Scientist: The target is pseudoazurin from Campylobacterales: MTTKNLLALAFLAACSLAFAKDYEIKMLNKGAEGPMVFEPAFVHIQPGDTITFVATDPTHNARSVVIPAGAEKFQTPQTMMRNKGEKFTIKPNKEGVYVYECIPHTPMGMVGIFQVGKATNAAAINDGIFKQPKAKERLNKYIQQIKK

The starting minibinder is: DIEEEAEEVLREAADDEYYRIYYGSADYGEDAYEYAMEYFSQVQNLKYAFKEYKEAKEDGDEDEENENYELMKESIEKIKEAKEKLEEAQ

Structure prediction before any mutation:
Amino acid sequence: MTTKNLLALAFLAACSLAFAKDYEIKMLNKGAEGPMVFEPAFVHIQPGDTITFVATDPTHNARSVVIPAGAEKFQTPQTMMRNKGEKFTIKPNKEGVYVYECIPHTPMGMVGIFQVGKATNAAAINDGIFKQPKAKERLNKYIQQIKK
Amino acid sequence: DIEEEAEEVLREAADDEYYRIYYGSADYGEDAYEYAMEYFSQVQNLKYAFKEYKEAKEDGDEDEENENYELMKESIEKIKEAKEKLEEAQ
């Protein structure tokens, strides 16, 4: 195998290594931060990546509350995911910051953020998105992790 | 009648909700705190499932109605269990 052939293979392999990644977010009754959490509560992904919500503990859901301009809203199709380990996968291709919630547990602070690429709508992200004190408190911590 | 039972459970929970959330982490022992948080979480599940149940009935969506009926039954049972355990722990 010649040096030219090895360089061509390395170039082709480098191009083929640009695969989408999947980021799991566990829905938990109790996590490191306290009760009713998404873990991790903040993730930074790139366009083309996927997010998978996992009902590690049952009776949770996920619904988008704030999304970047032109993005698609998302919500788990069930009222709540009742089966342990059940999964719901989304592919949020629009760049920006997405704020989401577990609908019944937002009063207990069950909210999260993920960022796709650049934070194009960072100015729209503040604790006024939620009315409940615990959701505001947790959201403010996650906002600190947004990458500019 | 599951609707009447849900209404009664939620009426009683509304009288308790403020104090249990407000004092749940500061004034309870570890076991009592966990039962109070379970109680409150299941009250929220019941509120949401009952809302979705009524909407599904109105829309004639039998699959959604049955899904939420089962969620309501589970939530009611867990609320009663958590309340009993919380009372025993105090």

All structures and binding effects here are model predictions, so experiments might show otherwise.

The first mutant combines Q44G and E70F. Binder Q44, on helix 3, rests against target P104, while binder E70, on helix 4, grazes target R82. What happens?

Colleague: The pair is expected to enhance affinity, and both substitutions enter the parent sequence. G44 only brushes P104, and F70 makes no lasting contact. Binder Y48 gains a hydrogen bond to target Q75, while binder E64 loses one to target T79. Less bulk at 44 may let the helix settle, but neither substitution can take sole credit.

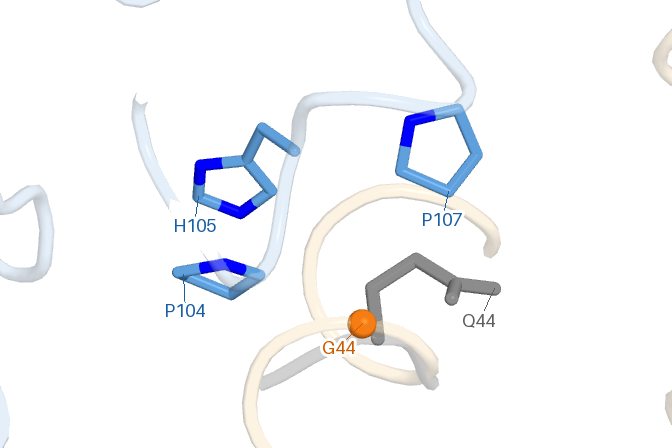
Q44G near target P104, H105 and P107, with the old side chain gray, the new one orange and target residues blue. Each close-up shows one of several predicted models, with close polar atoms joined by dashes; the description keeps to bonds found in a majority of the models.

Scientist: In this parent sequence, binder E67 on helix 4 lies against target Q78. What about E67Y?

Colleague: Predicted affinity hardly changes, so E67 stays. Tyrosine touches target Q78, T79 and R82 and hydrogen-bonds to the M80 backbone, with no evident benefit from the added contact.

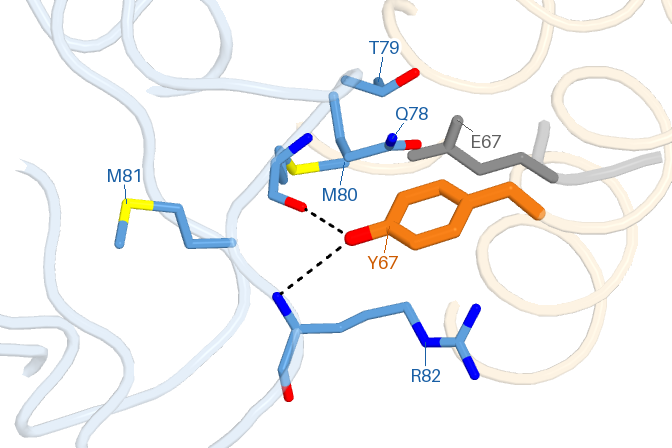
E67Y beside target Q78, T79, M80 and R82.

Scientist: Binder Y33, on helix 3, just reaches target P35. Does Y33H matter?

Colleague: It is expected to leave affinity about the same and is not kept. Histidine has no stable contact, although binder Y22 now meets target P35 and M108. Position 33 seems peripheral.

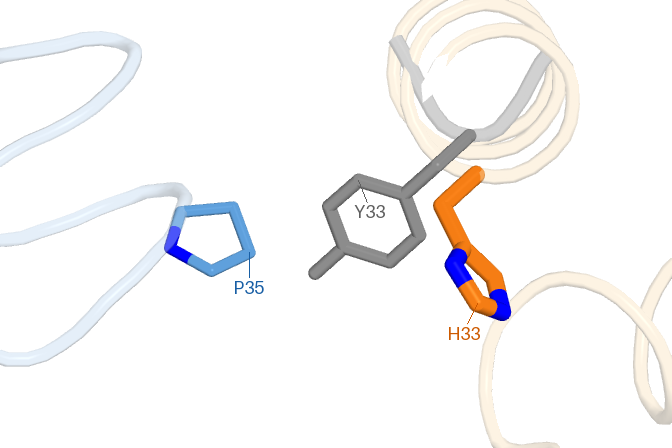
Y33H near target P35.

Scientist: What about G44M, where the binder's glycine skims target P104?

Colleague: That is expected to reduce affinity, so glycine remains. Methionine presses against P104, and binder Y48 loses its hydrogen bond to target Q75. That bond is also absent with glutamine at 44, suggesting that bulk here keeps Y48 from its best position.

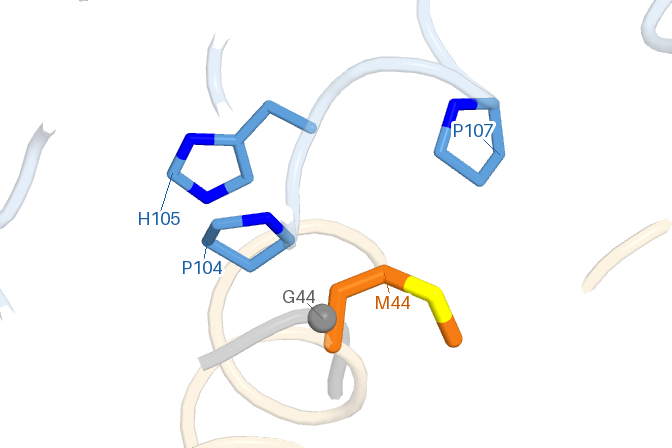
G44M with target P104, H105 and P107.

Scientist: Binder Y22, on helix 2, has no persistent target contact. How does Y22H fare?

Colleague: Expected affinity is essentially unchanged, and tyrosine stays. Histidine does not engage the target either, which probably explains it.

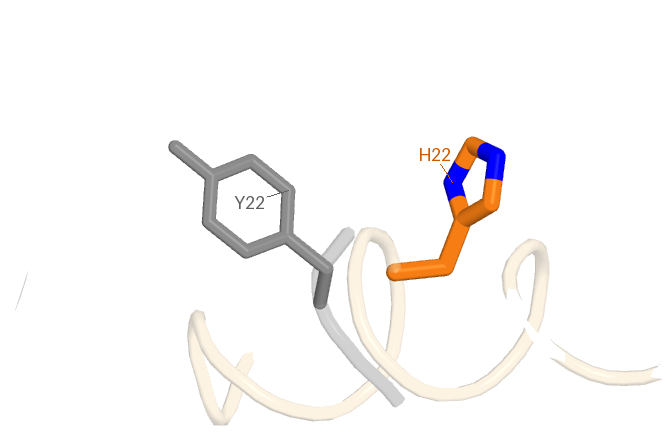
Y22H, with the old binder laid onto the new pose and no target residue near enough to draw.

Scientist: Binder M37, on helix 3, sits against target P35. What does M37L do?

Colleague: It makes little difference to predicted affinity and is not adopted. Leucine keeps P35 and adds target K30, while binder Y22 also reaches P35. Either medium-sized hydrophobic side chain seems able to cover the proline ring.

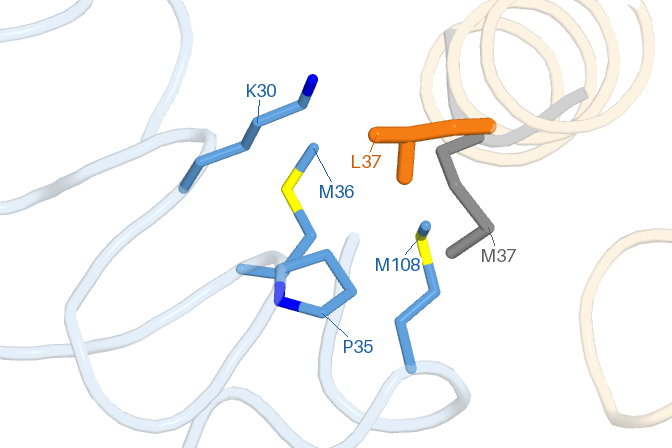
M37L among target K30, P35, M36 and M108.

Scientist: Take F40D with Y48N, both on helix 3. Binder F40 contacts target M108, and binder Y48 lies against target T79, I103 and P104 while hydrogen-bonding to Q75.

Colleague: Together they are expected to reduce affinity sharply, and neither is kept. The binder cannot be placed reliably, so the new contacts are unknown. Small polar groups probably cover this largely hydrophobic surface poorly, though the two effects cannot be separated.

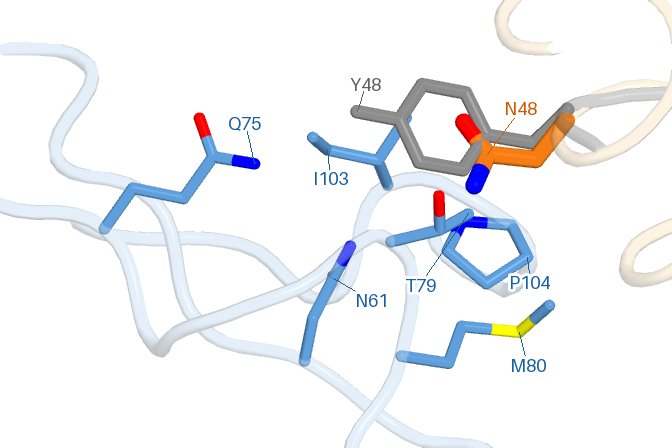
Y48N laid onto the earlier design's pose, near target Q75, T79, I103 and P104.

Scientist: And M37Y with E67D? Those binder residues touch target P35 and Q78, respectively.

Colleague: The parent sequence stands, as this mutant is expected to reduce affinity greatly. Y37 contacts target P35, M36 and M108 and hydrogen-bonds to the N29 backbone, while D67 forms a salt bridge with target R82. These favorable-looking contacts do not explain the loss, and either substitution could be responsible.

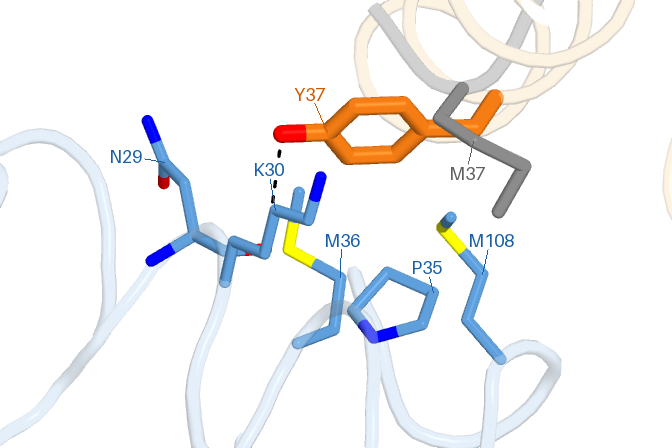
M37Y with target N29, P35, M36 and M108.

Scientist: Binder N68, on helix 4, touches and hydrogen-bonds to target T79. What follows from N68Y?

Colleague: It is expected to reduce affinity severely and is dropped. Tyrosine bonds to target Q78 instead, and the pose shifts. Binder Y48 loses its Q75 bond and T79 contact, and binder N45 leaves target M80. The ring may be too large for the space asparagine fills.

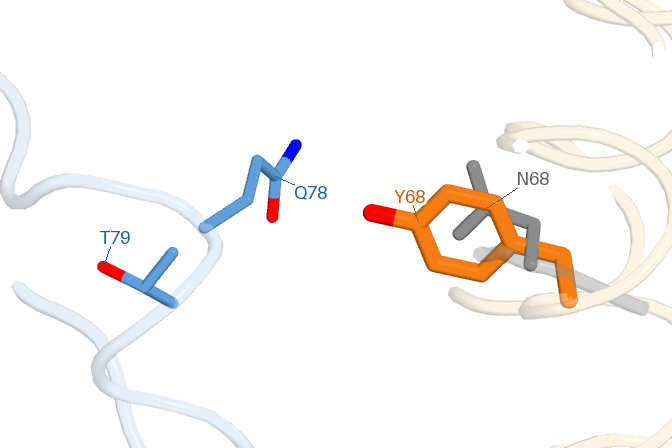
N68Y beside target Q78 and T79.

Scientist: How about S41T with E67R? Binder S41, on helix 3, nestles against target M36 and M108, its backbone hydrogen-bonded to H105. Binder E67 touches target Q78.

Colleague: A large reduction in affinity is expected, so neither carries forward. T41 keeps M36 and the backbone bond and leans on H105, but loses M108. R67 still touches Q78, and binder E64 regains its bond to target T79. Threonine's extra methyl may fit poorly, or target R82 may repel the arginine.

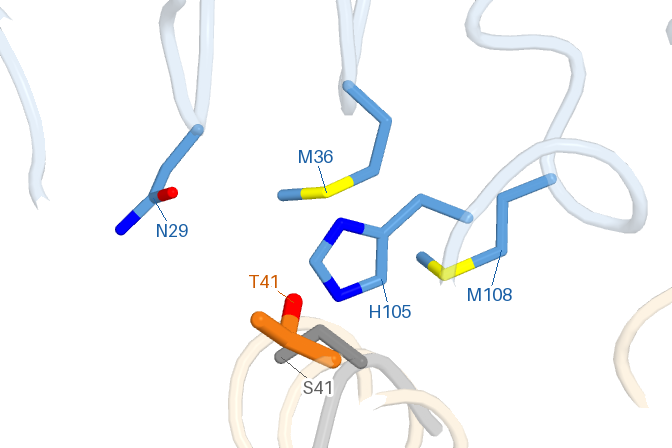
S41T among target M36, H105 and M108.

Scientist: Binder N45, on helix 3, hydrogen-bonds to target T59 and H105 and touches M80. What does N45L give?

Colleague: Leucine is expected to reduce affinity, so asparagine stays. It contacts T59 and M80 but cannot make those hydrogen bonds, the likely cost. Binder Y48 gains contact with M80 as binder L71 loses it, and binder S41 parts from target M36.

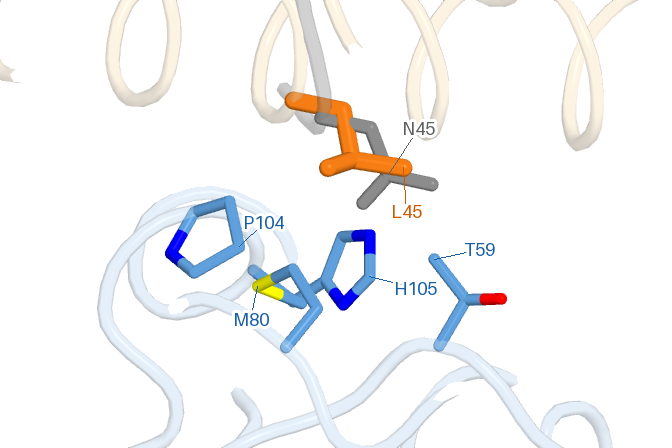
N45L with target T59, M80 and H105.

Scientist: Suppose S41T comes with G44L. Binder S41 meets target M36, H105 and M108, and binder G44 lightly touches target P104.

Colleague: This combination is expected to reduce affinity substantially and is set aside. T41 retains only M36, while L44 contacts target P107 and M108. Binder Y22, Y23 and Y48 gain contacts, but the bonds from binder N45 to target T59 and from Y48 to target Q75 disappear. Added bulk may unseat the helix, consistent with the other enlargements at 41 and 44.

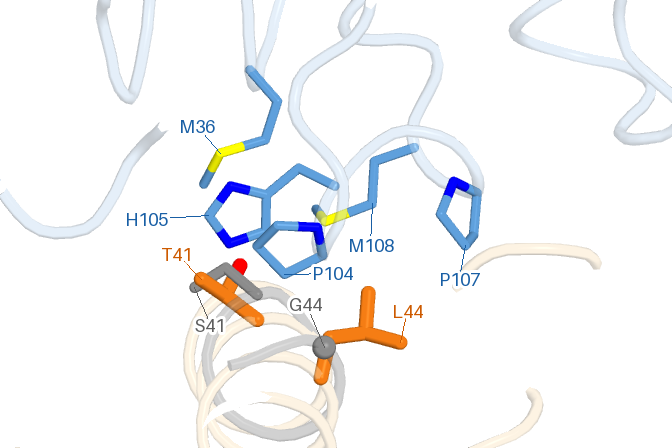
S41T and G44L near target M36, P104, H105, P107 and M108.

Scientist: Binder F40 rests on target M108. What about F40V alone?

Colleague: Valine is expected to enhance affinity and joins the parent sequence. It keeps the M108 contact, and binder Y22 now touches that methionine too. A smaller hydrophobic side chain may leave room for the tyrosine.

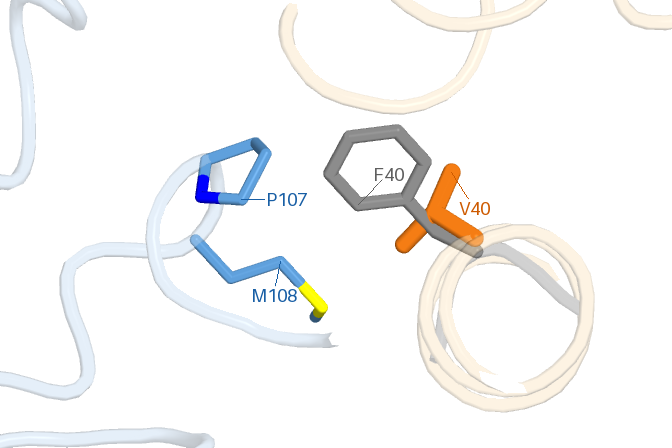
F40V beside target P107 and M108.

Scientist: What does N45D do, given that the binder's asparagine bonds to target T59 and H105 and lies against M80?

Colleague: It is expected to reduce affinity steeply and is not kept. The binder adopts another pose, with D45 forming a salt bridge to target K131 and a hydrogen bond to Q132. Aspartate adds charge and lacks the amide's hydrogen-bond donor, so it probably suits the original site poorly.

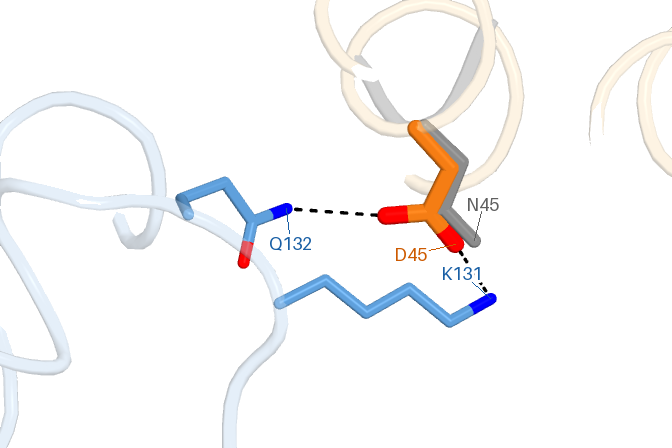
N45D near target K131 and Q132, with the old binder laid onto the new pose.

Scientist: Binder E34, on helix 3, forms a salt bridge with target K30. And E34D?

Colleague: Affinity is expected to hold roughly steady, and E34 stays. The shorter aspartate scarcely reaches K30, while binder N68 gains close contact with target T79. The bridge appears dispensable.

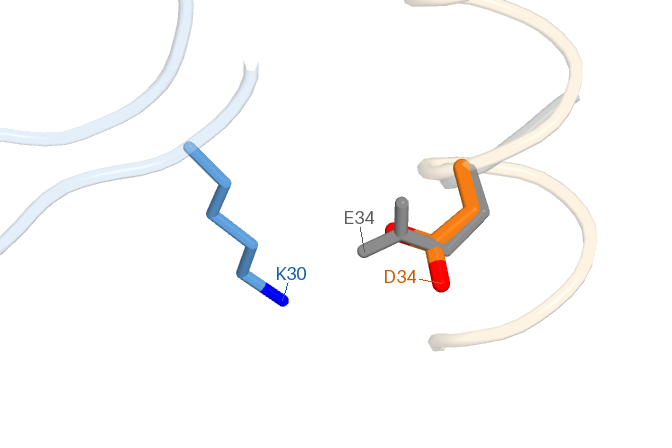
E34D beside target K30.

Scientist: Consider S41G with N45D. Binder S41 contacts target M36, H105 and M108, and binder N45 contacts target T59, M80 and H105.

Colleague: The mutant is expected to reduce affinity greatly, so the parent sequence is retained. The pose again differs, with G41 grazing target I103 and D45 engaging target K131 and Q132. N45D alone behaves similarly, so it may well account for the loss.

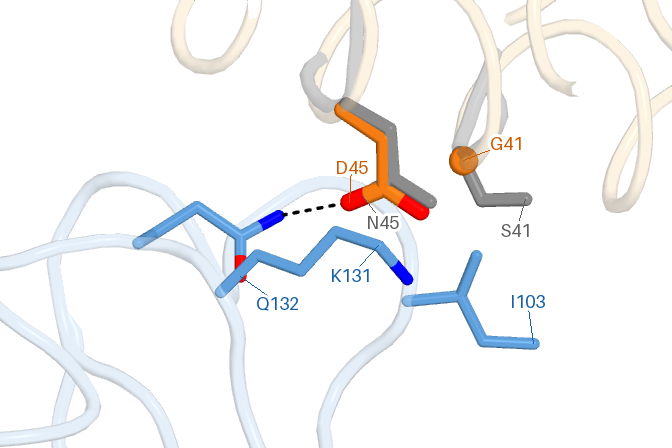
N45D and S41G near target I103, K131 and Q132, with the old binder laid onto the new pose.

Scientist: Which design is best overall?

Colleague: The one carrying F40V, Q44G and E70F, which together are expected to enhance affinity greatly over the start, with a confidently predicted interface. Its sequence is: DIEEEAEEVLREAADDEYYRIYYGSADYGEDAYEYAMEYVSQVGNLKYAFKEYKEAKEDGDEDEENENYFLMKESIEKIKEAKEKLEEAQ

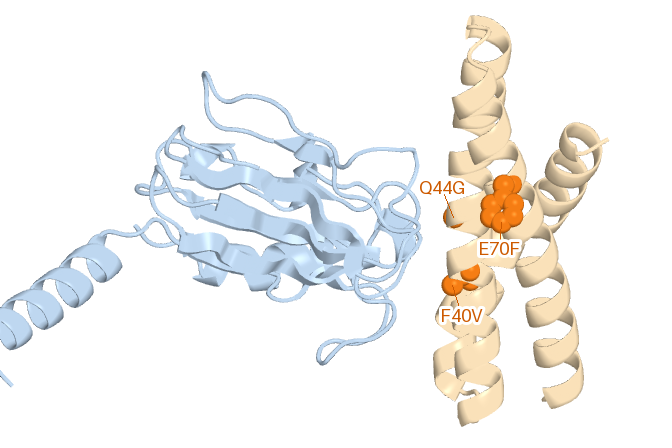
The final complex, with the target pale blue, the binder pale orange and the side chains changed by F40V, Q44G and E70F as orange spheres.

Scientist: So what does this target want from a binder?

Colleague: The predictions favor a closely seated helix 3, with modest hydrophobic side chains over target P35 and M108: methionine or leucine at binder position 37, and valine at 40. They favor small residues at 41 and 44, a neutral amide at 45 for target T59 and H105, and tyrosine at 48 to cover target I103 and P104 while bonding to Q75. On the flanks, binder Y18 and Y22 meet target P107 and M108, binder N68 bonds to target T79, and binder L71 covers target T79, M80 and R82.

They disfavor bulk at binder positions 44 and 68, and leucine or aspartate at 45. Less certainly, since these come only in pairs, they disfavor tyrosine at 37, threonine at 41 and small polar residues at 40 and 48. Extra contacts alone do not reliably enhance predicted affinity, especially when they displace the hydrogen bonds of binder N45 and Y48.